Designing a minibinder against an archaeal C2H2-type domain-containing protein

How does a small protein grip a surface where oily side chains lie among charged ones? Covering hydrocarbon is generally favorable, but taking water away from a charge is costly unless a partner replaces it. That is the problem posed by a largely helical site on our target, a C2H2-type domain-containing protein from Euryarchaeota.

Here is the target: MEKEYKCRYCSEVFGKPLLLAQHVRSKHKRAKTREKRGAEKEKQAEQINKTIEAIGILKGLQVSPNLSAEEKKILGDVLMRIEELLAYSQKS

And here is the starting binder, 93 residues long: SERNRRMRLQILRNFLMLSKMFVAFAKMSIEEKAEFARRHGRAVREKLAEMERIPEKQDDPDLEGLIKIHILLLRFMIMMMEQGLEEEAEAAS

Predicted starting complex, target first:
């Protein structure tokens, strides 16, 4: 029982993943590139939005009167690392 | 309460671990990211499922916020790991 590798852009079917990859590259290069570019833009925007949301919530928690000094110190360490991640992501 | 404080501390310690994983992952090569994703992907997804079972409404608003952040960061880590696997597949093709 061989696995079938179907092209997502047409109805062609292949017995090996390498043959599918060659087919997509030769027949669907523009469609693959356009799909990849759009997906990359959406993922980048989502990453930035999630990072900004996390920073906002962490900063709000950092000033909460109900958290101990220990809890606020851990929050500070986490926030610094998340801000480092945001800076790193924007650099690439 | 003691339960709420214990949960907040547990989540905060998990945040610290996860934040270190994020910074380390960002510096990895394509091959290292894919290996990390294969090695740790199940554990991260299992932790996310665990956190998603916790009731969203809590009587401690700080705990409520920490649970929400923990879920967001776990989903973010999963997304980064999936991208690492996609990058490896593209490099191989």
């Amino acid at each position: 029982m061989e696995k079938e590798y179907k092209c997502r852009y047409c109805s062609e079917v292949f017995g090996k993943p390498l043959l599918l990859a060659q087919h997509v590259r030769s027949k669907h290069k523009r469609a693959k590139t356009r799909e990849k570019r759009g997906a990359e833009k959406e993922k980048q925007a989502e990453q930035i939005n999630k990072t900004i949301e996390a920073i906002g919530i962490l900063k709000g928690l950092q000033v909460s009167p109900n958290l101990s000094a220990e809890e606020k110190k851990i929050l500070g360490d986490v926030l610094m690392r998340i801000e480092e991640l945001l800076a790193y992501s924007q650099k690439s | 309460s003691e339960r709420n404080r214990r949960m907040r501390l547990q989540i905060l310690r998990n945040f610290l671990m996860l934040s270190k994983m994020f910074v380390a992952f960002a510096k990895m090569s394509i091959e290292e990211k894919a290996e990390f994703a294969r090695r740790h992907g199940r554990a991260v997804r299992e932790k996310l499922a665990e956190m998603e079972r916790i009731p969203e409404k809590q009587d401690d608003p700080d705990l409520e916020g920490l649970i929400k952040i923990h879920i967001l960061l776990l989903r973010f880590m999963i997304m980064m790991m999936e991208q690492g696997l996609e990058e490896e597949a593209e490099a191989a093709s």

The binder meets the target with its first and third helices. All the structures and binding outcomes that follow are computed rather than measured. Each step makes one or more replacements in the binder, always in the best design so far.

We begin in the third helix with M79K, and predicted affinity is about the same. Methionine rests against the target's Q47, whereas lysine forms a salt bridge with its E46. The new charge pair brings no clear benefit, so we keep the starting design.

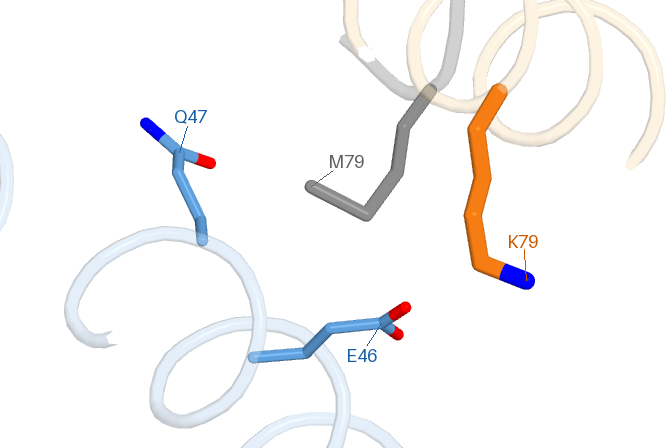
M79K beside the target's E46 and Q47, with the old side chain gray, the new one orange and target residues blue. Only one of the repeated predictions is pictured each time, with dashes for its possible hydrogen bonds; only those that persist from model to model count as bonds in the text.

Next come S19Q and K27F in the first helix, and the modelled interaction gets weaker. The original serine touches the target's R81, and the lysine its Y88. The variant cannot be placed reliably, so we cannot say which replacement is responsible.

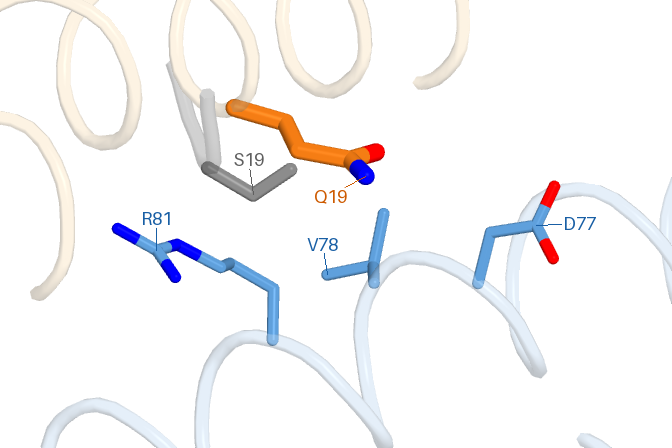
S19Q near the target's D77, V78 and R81.

With K27W, I69L and M80H together, predicted affinity is lower. Beforehand, the binder's K27 lies against target Y88, its I69 meets target I57 and L58, and its M80 grazes target Q47. Afterwards there is no dependable structure to explain the loss.

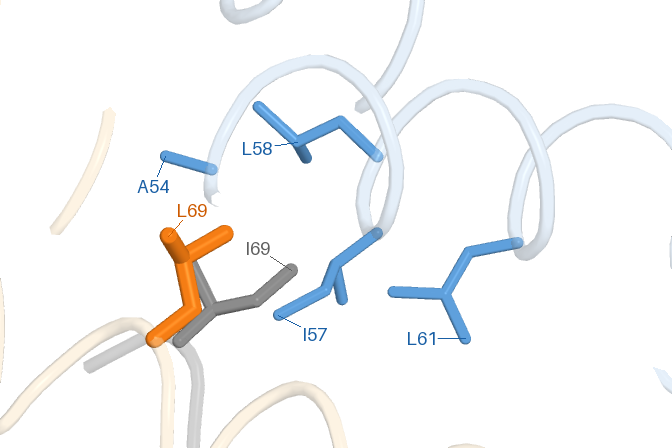
I69L among the target's A54, I57, L58 and L61.

S19A alone leaves predicted affinity essentially unchanged. Alanine touches the target's R81 as serine does, and binder K27 gains a salt bridge to target E84. The hydroxyl seems dispensable, but with nothing gained, serine stays.

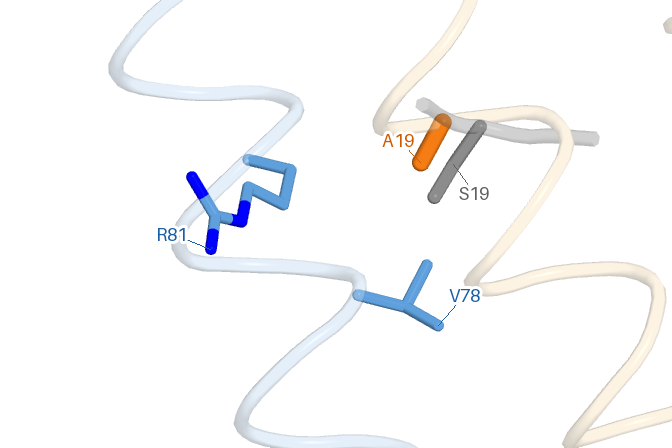
S19A next to the target's V78 and R81.

Pairing K20W with M80H weakens the modelled interaction. Aromatic rings replace flexible chains beside the target's R81 and Q47. One of them may be hard to accommodate, but the binding arrangement is too uncertain to tell.

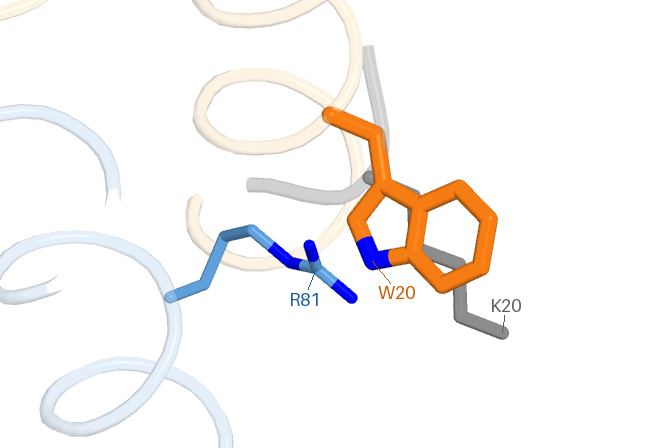
K20W beside the target's R81.

Now take R8E, early in the first helix: predicted affinity falls. Arginine lies against the target's L67 and makes a salt bridge with its E71, while glutamate finds no lasting contact. The bridge from binder R13 to target E70 disappears too. Probably this acidic patch repels the new negative charge.

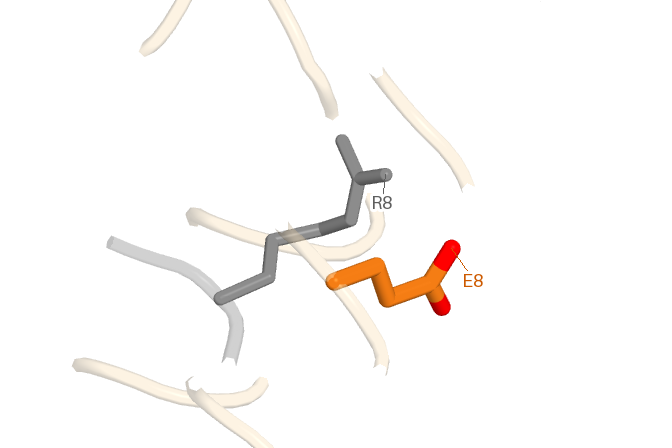
R8E, with the old binder laid onto the new pose and no target residue close enough to draw.

In the third helix, L66D makes the modelled interaction far weaker. Leucine covers the target's L61; with aspartate, no trustworthy complex emerges. A likely reason is the cost of pressing a charge against hydrocarbon.

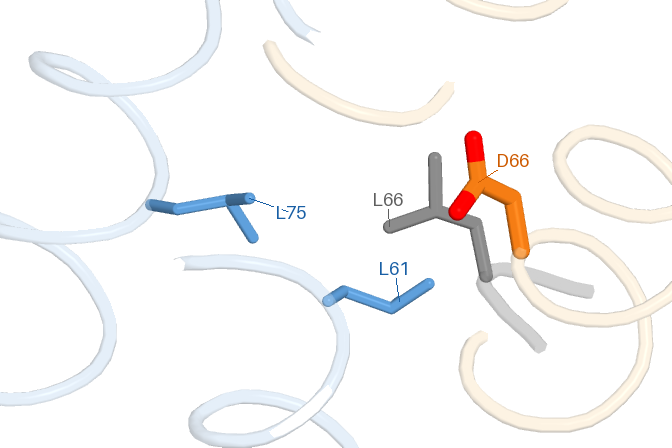
L66D near the target's L61 and L75.

For D62Y with Q83N, predicted affinity is far lower. The aspartate sits against target L61 and L67 and hydrogen-bonds to S64 in the target's loop, while the glutamine hydrogen-bonds to target Q47. Either bond may be lost, but the variant's placement is too unsure to show it.

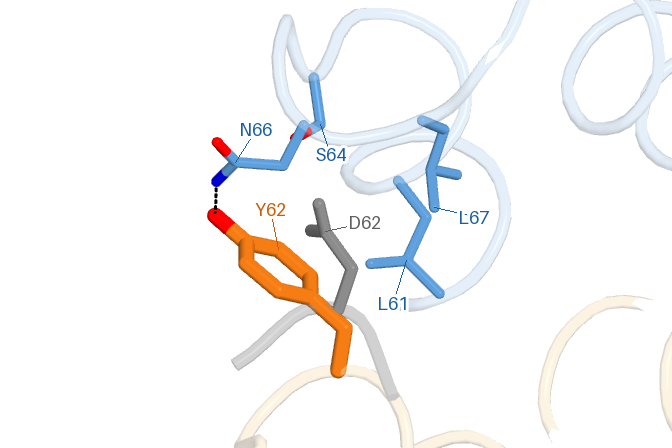
D62Y by the target's L61, S64, N66 and L67.

Still working from the starting design, we try K20E, and predicted affinity is higher. Lysine lies against the target's R81, positive beside positive, whereas glutamate only brushes it. Relief of repulsion may help, as may a new bridge from binder K27 to target E84, although that bridge also appears in earlier steps without benefit. This becomes the best design so far.

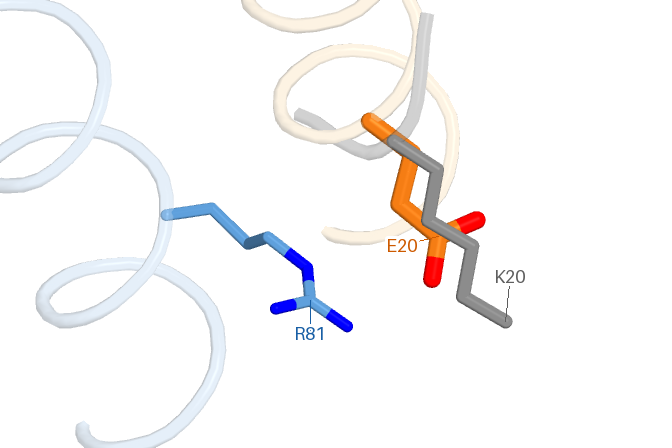
K20E beside the target's R81.

The next step combines F15L, F22R and F76A, and the modelled interaction gets stronger. At position 15, leucine keeps the contact with target V78 but gives up target L58. At 22, arginine still lies along target L85 and adds a hydrogen bond to target T51. At 76, a ring covering target Q47, K50, T51 and L85 shrinks to a methyl that hardly reaches the surface. Perhaps this makes room for the arginine, but we cannot divide the credit. All three are carried forward.

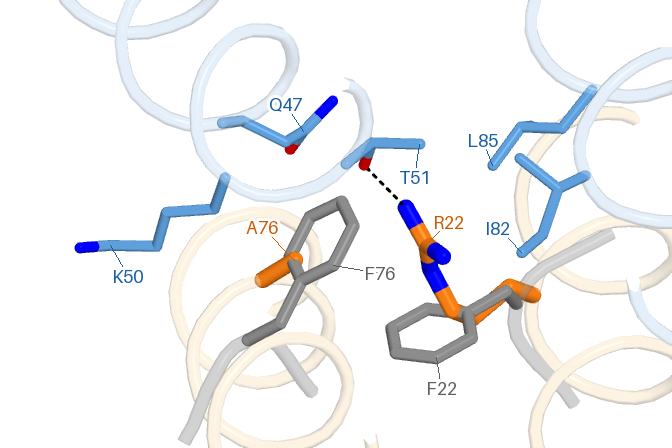
F76A and F22R among the target's Q47, K50, T51, I82 and L85.

Adding E20F and I69A raises predicted affinity. Phenylalanine rests on the target's R81, as the glutamate by now does, and a ring can suit arginine's flat, charged end. Alanine retains the contacts with target I57 and L58 and adds target A54, suggesting that a small side chain lets the helices sit closer. Either could be responsible, and we keep both.

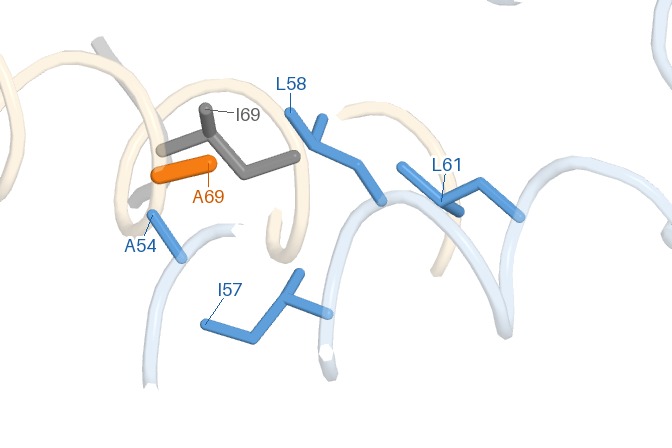
I69A facing the target's A54, I57, L58 and L61.

With L12R, L15K and A26G, the modelled interaction becomes far weaker. The two leucines cover target I74, L75 and V78, and the alanine meets target Y88. The variant has no reliable docked structure. Charges probably suit that oily patch poorly, and glycine may also loosen the helix.

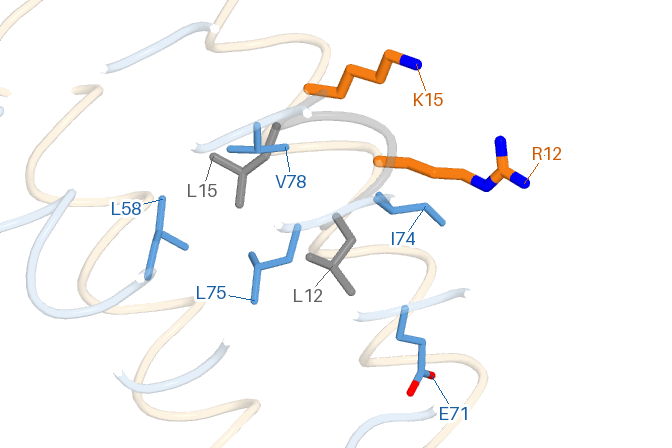
L12R and L15K near the target's L58, E71, I74, L75 and V78.

What about L72K with A76L? Predicted affinity is lower. Binder L72 touches target K50, E53 and A54; lysine instead bridges to E53 and touches target I57. At 76, leucine presses on target Q47, K50 and T51, which alanine only skims. Crowding there is a possible explanation, and neither replacement is kept.

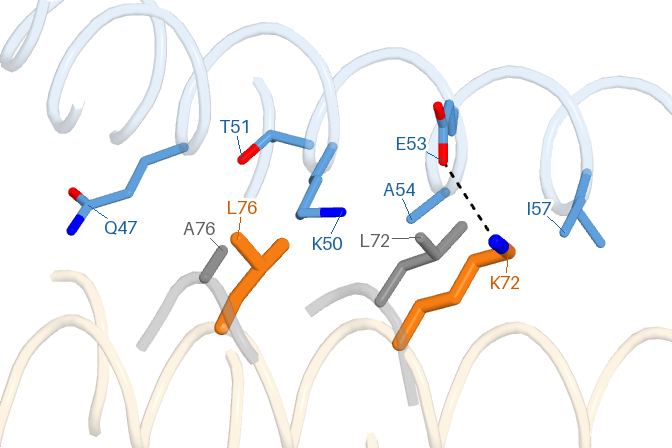
L72K and A76L along the target's Q47, K50, T51, E53, A54 and I57.

Combining L72K with F20K and A92S leaves the modelled interaction about as strong. The lysine at 72 again bridges to target E53, and position 92, in a binder loop, makes no lasting contact either way. This points toward A76L as the previous step's problem. Lysine at 20 puts a positive charge back against target R81 with no net loss, so that repulsion is not always decisive. We keep none of the three.

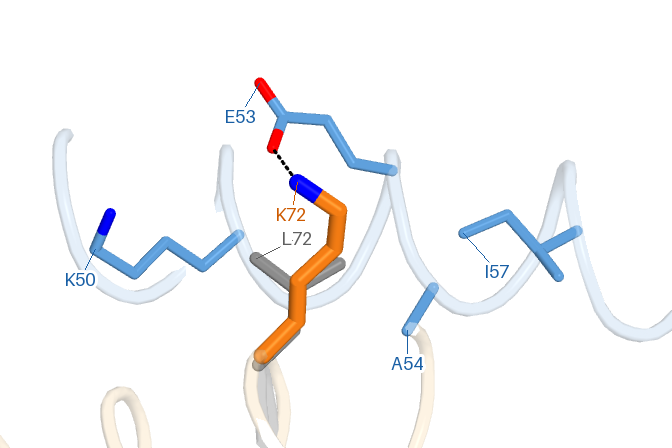
L72K beside the target's K50, E53, A54 and I57.

E86D makes no appreciable difference to predicted affinity. Glutamate bridges to the target's K43 but also lies near its negative E40; the shorter aspartate scarcely reaches K43. An attraction and a repulsion may be disappearing together. Glutamate stays.

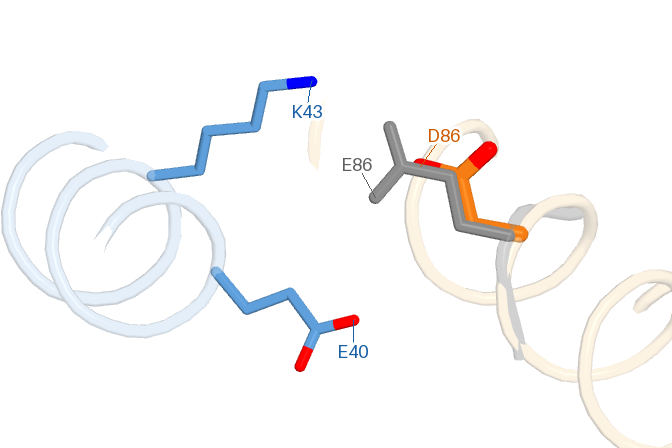
E86D near the target's E40 and K43.

With L15F, S19D and E86H, predicted affinity holds level. Phenylalanine reaches target L58 as well as V78, position 19 trades target V78 and R81 for I82, and histidine hydrogen-bonds to target E40 in place of the bridge to K43. The contacts shift without net benefit, and the best design so far stands.

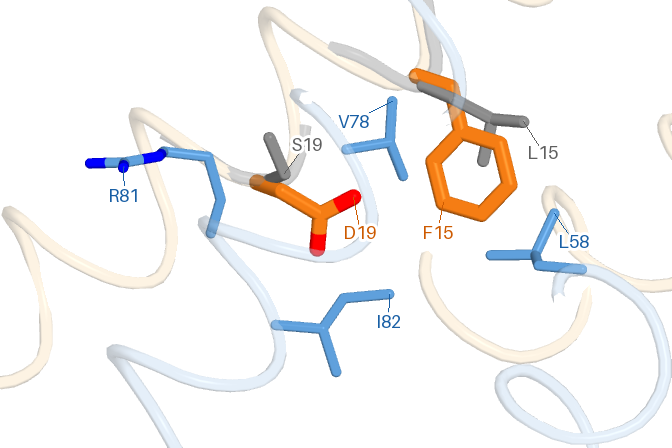
S19D and L15F among the target's L58, V78, R81 and I82.

After L73S, the modelled interaction is much the same. Leucine lies against the target's T51 and A54, while serine just grazes A54. The contacts do not explain why this loss is tolerated. We retain leucine.

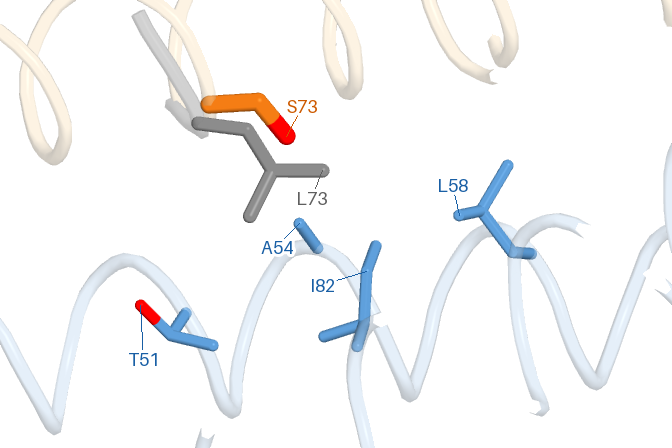
L73S near the target's T51, A54, L58 and I82.

The best design overall therefore carries F15L, K20F, F22R, I69A and F76A. Its predicted affinity is far higher than the starting binder's, and its interface is modelled with confidence.

Here is its sequence: SERNRRMRLQILRNLLMLSFMRVAFAKMSIEEKAEFARRHGRAVREKLAEMERIPEKQDDPDLEGLIKAHILLLRAMIMMMEQGLEEEAEAAS

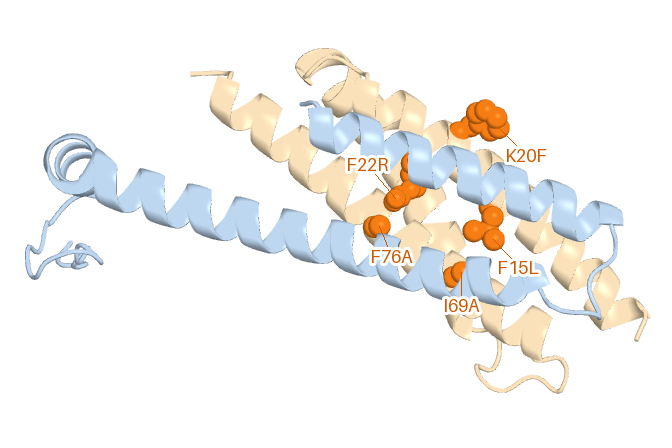
The whole final complex, with the target pale blue, the binder pale orange and side chains that differ from the start as orange spheres.

So what does this target want? Along the binder's first helix, the predictions favor a positive side chain at 8 for target E71, and hydrocarbon at 12 and 15 over target I74, L75 and V78. The favored combination also has phenylalanine at 20 against target R81 and arginine at 22 reaching target T51. Along the third helix, it keeps aspartate at 62 for target S64 and leucine at 66 for target L61, with small alanines at 69 and 76. Several of these preferences rest on grouped replacements, while positions 73, 79 and 86 tolerate the alternatives tried.

The predictions argue against a negative charge at 8, against charges facing the oily patches, and probably against bulk at 76. They favor matching each patch in size and chemistry, since an extra salt bridge or a larger side chain does not by itself raise predicted affinity.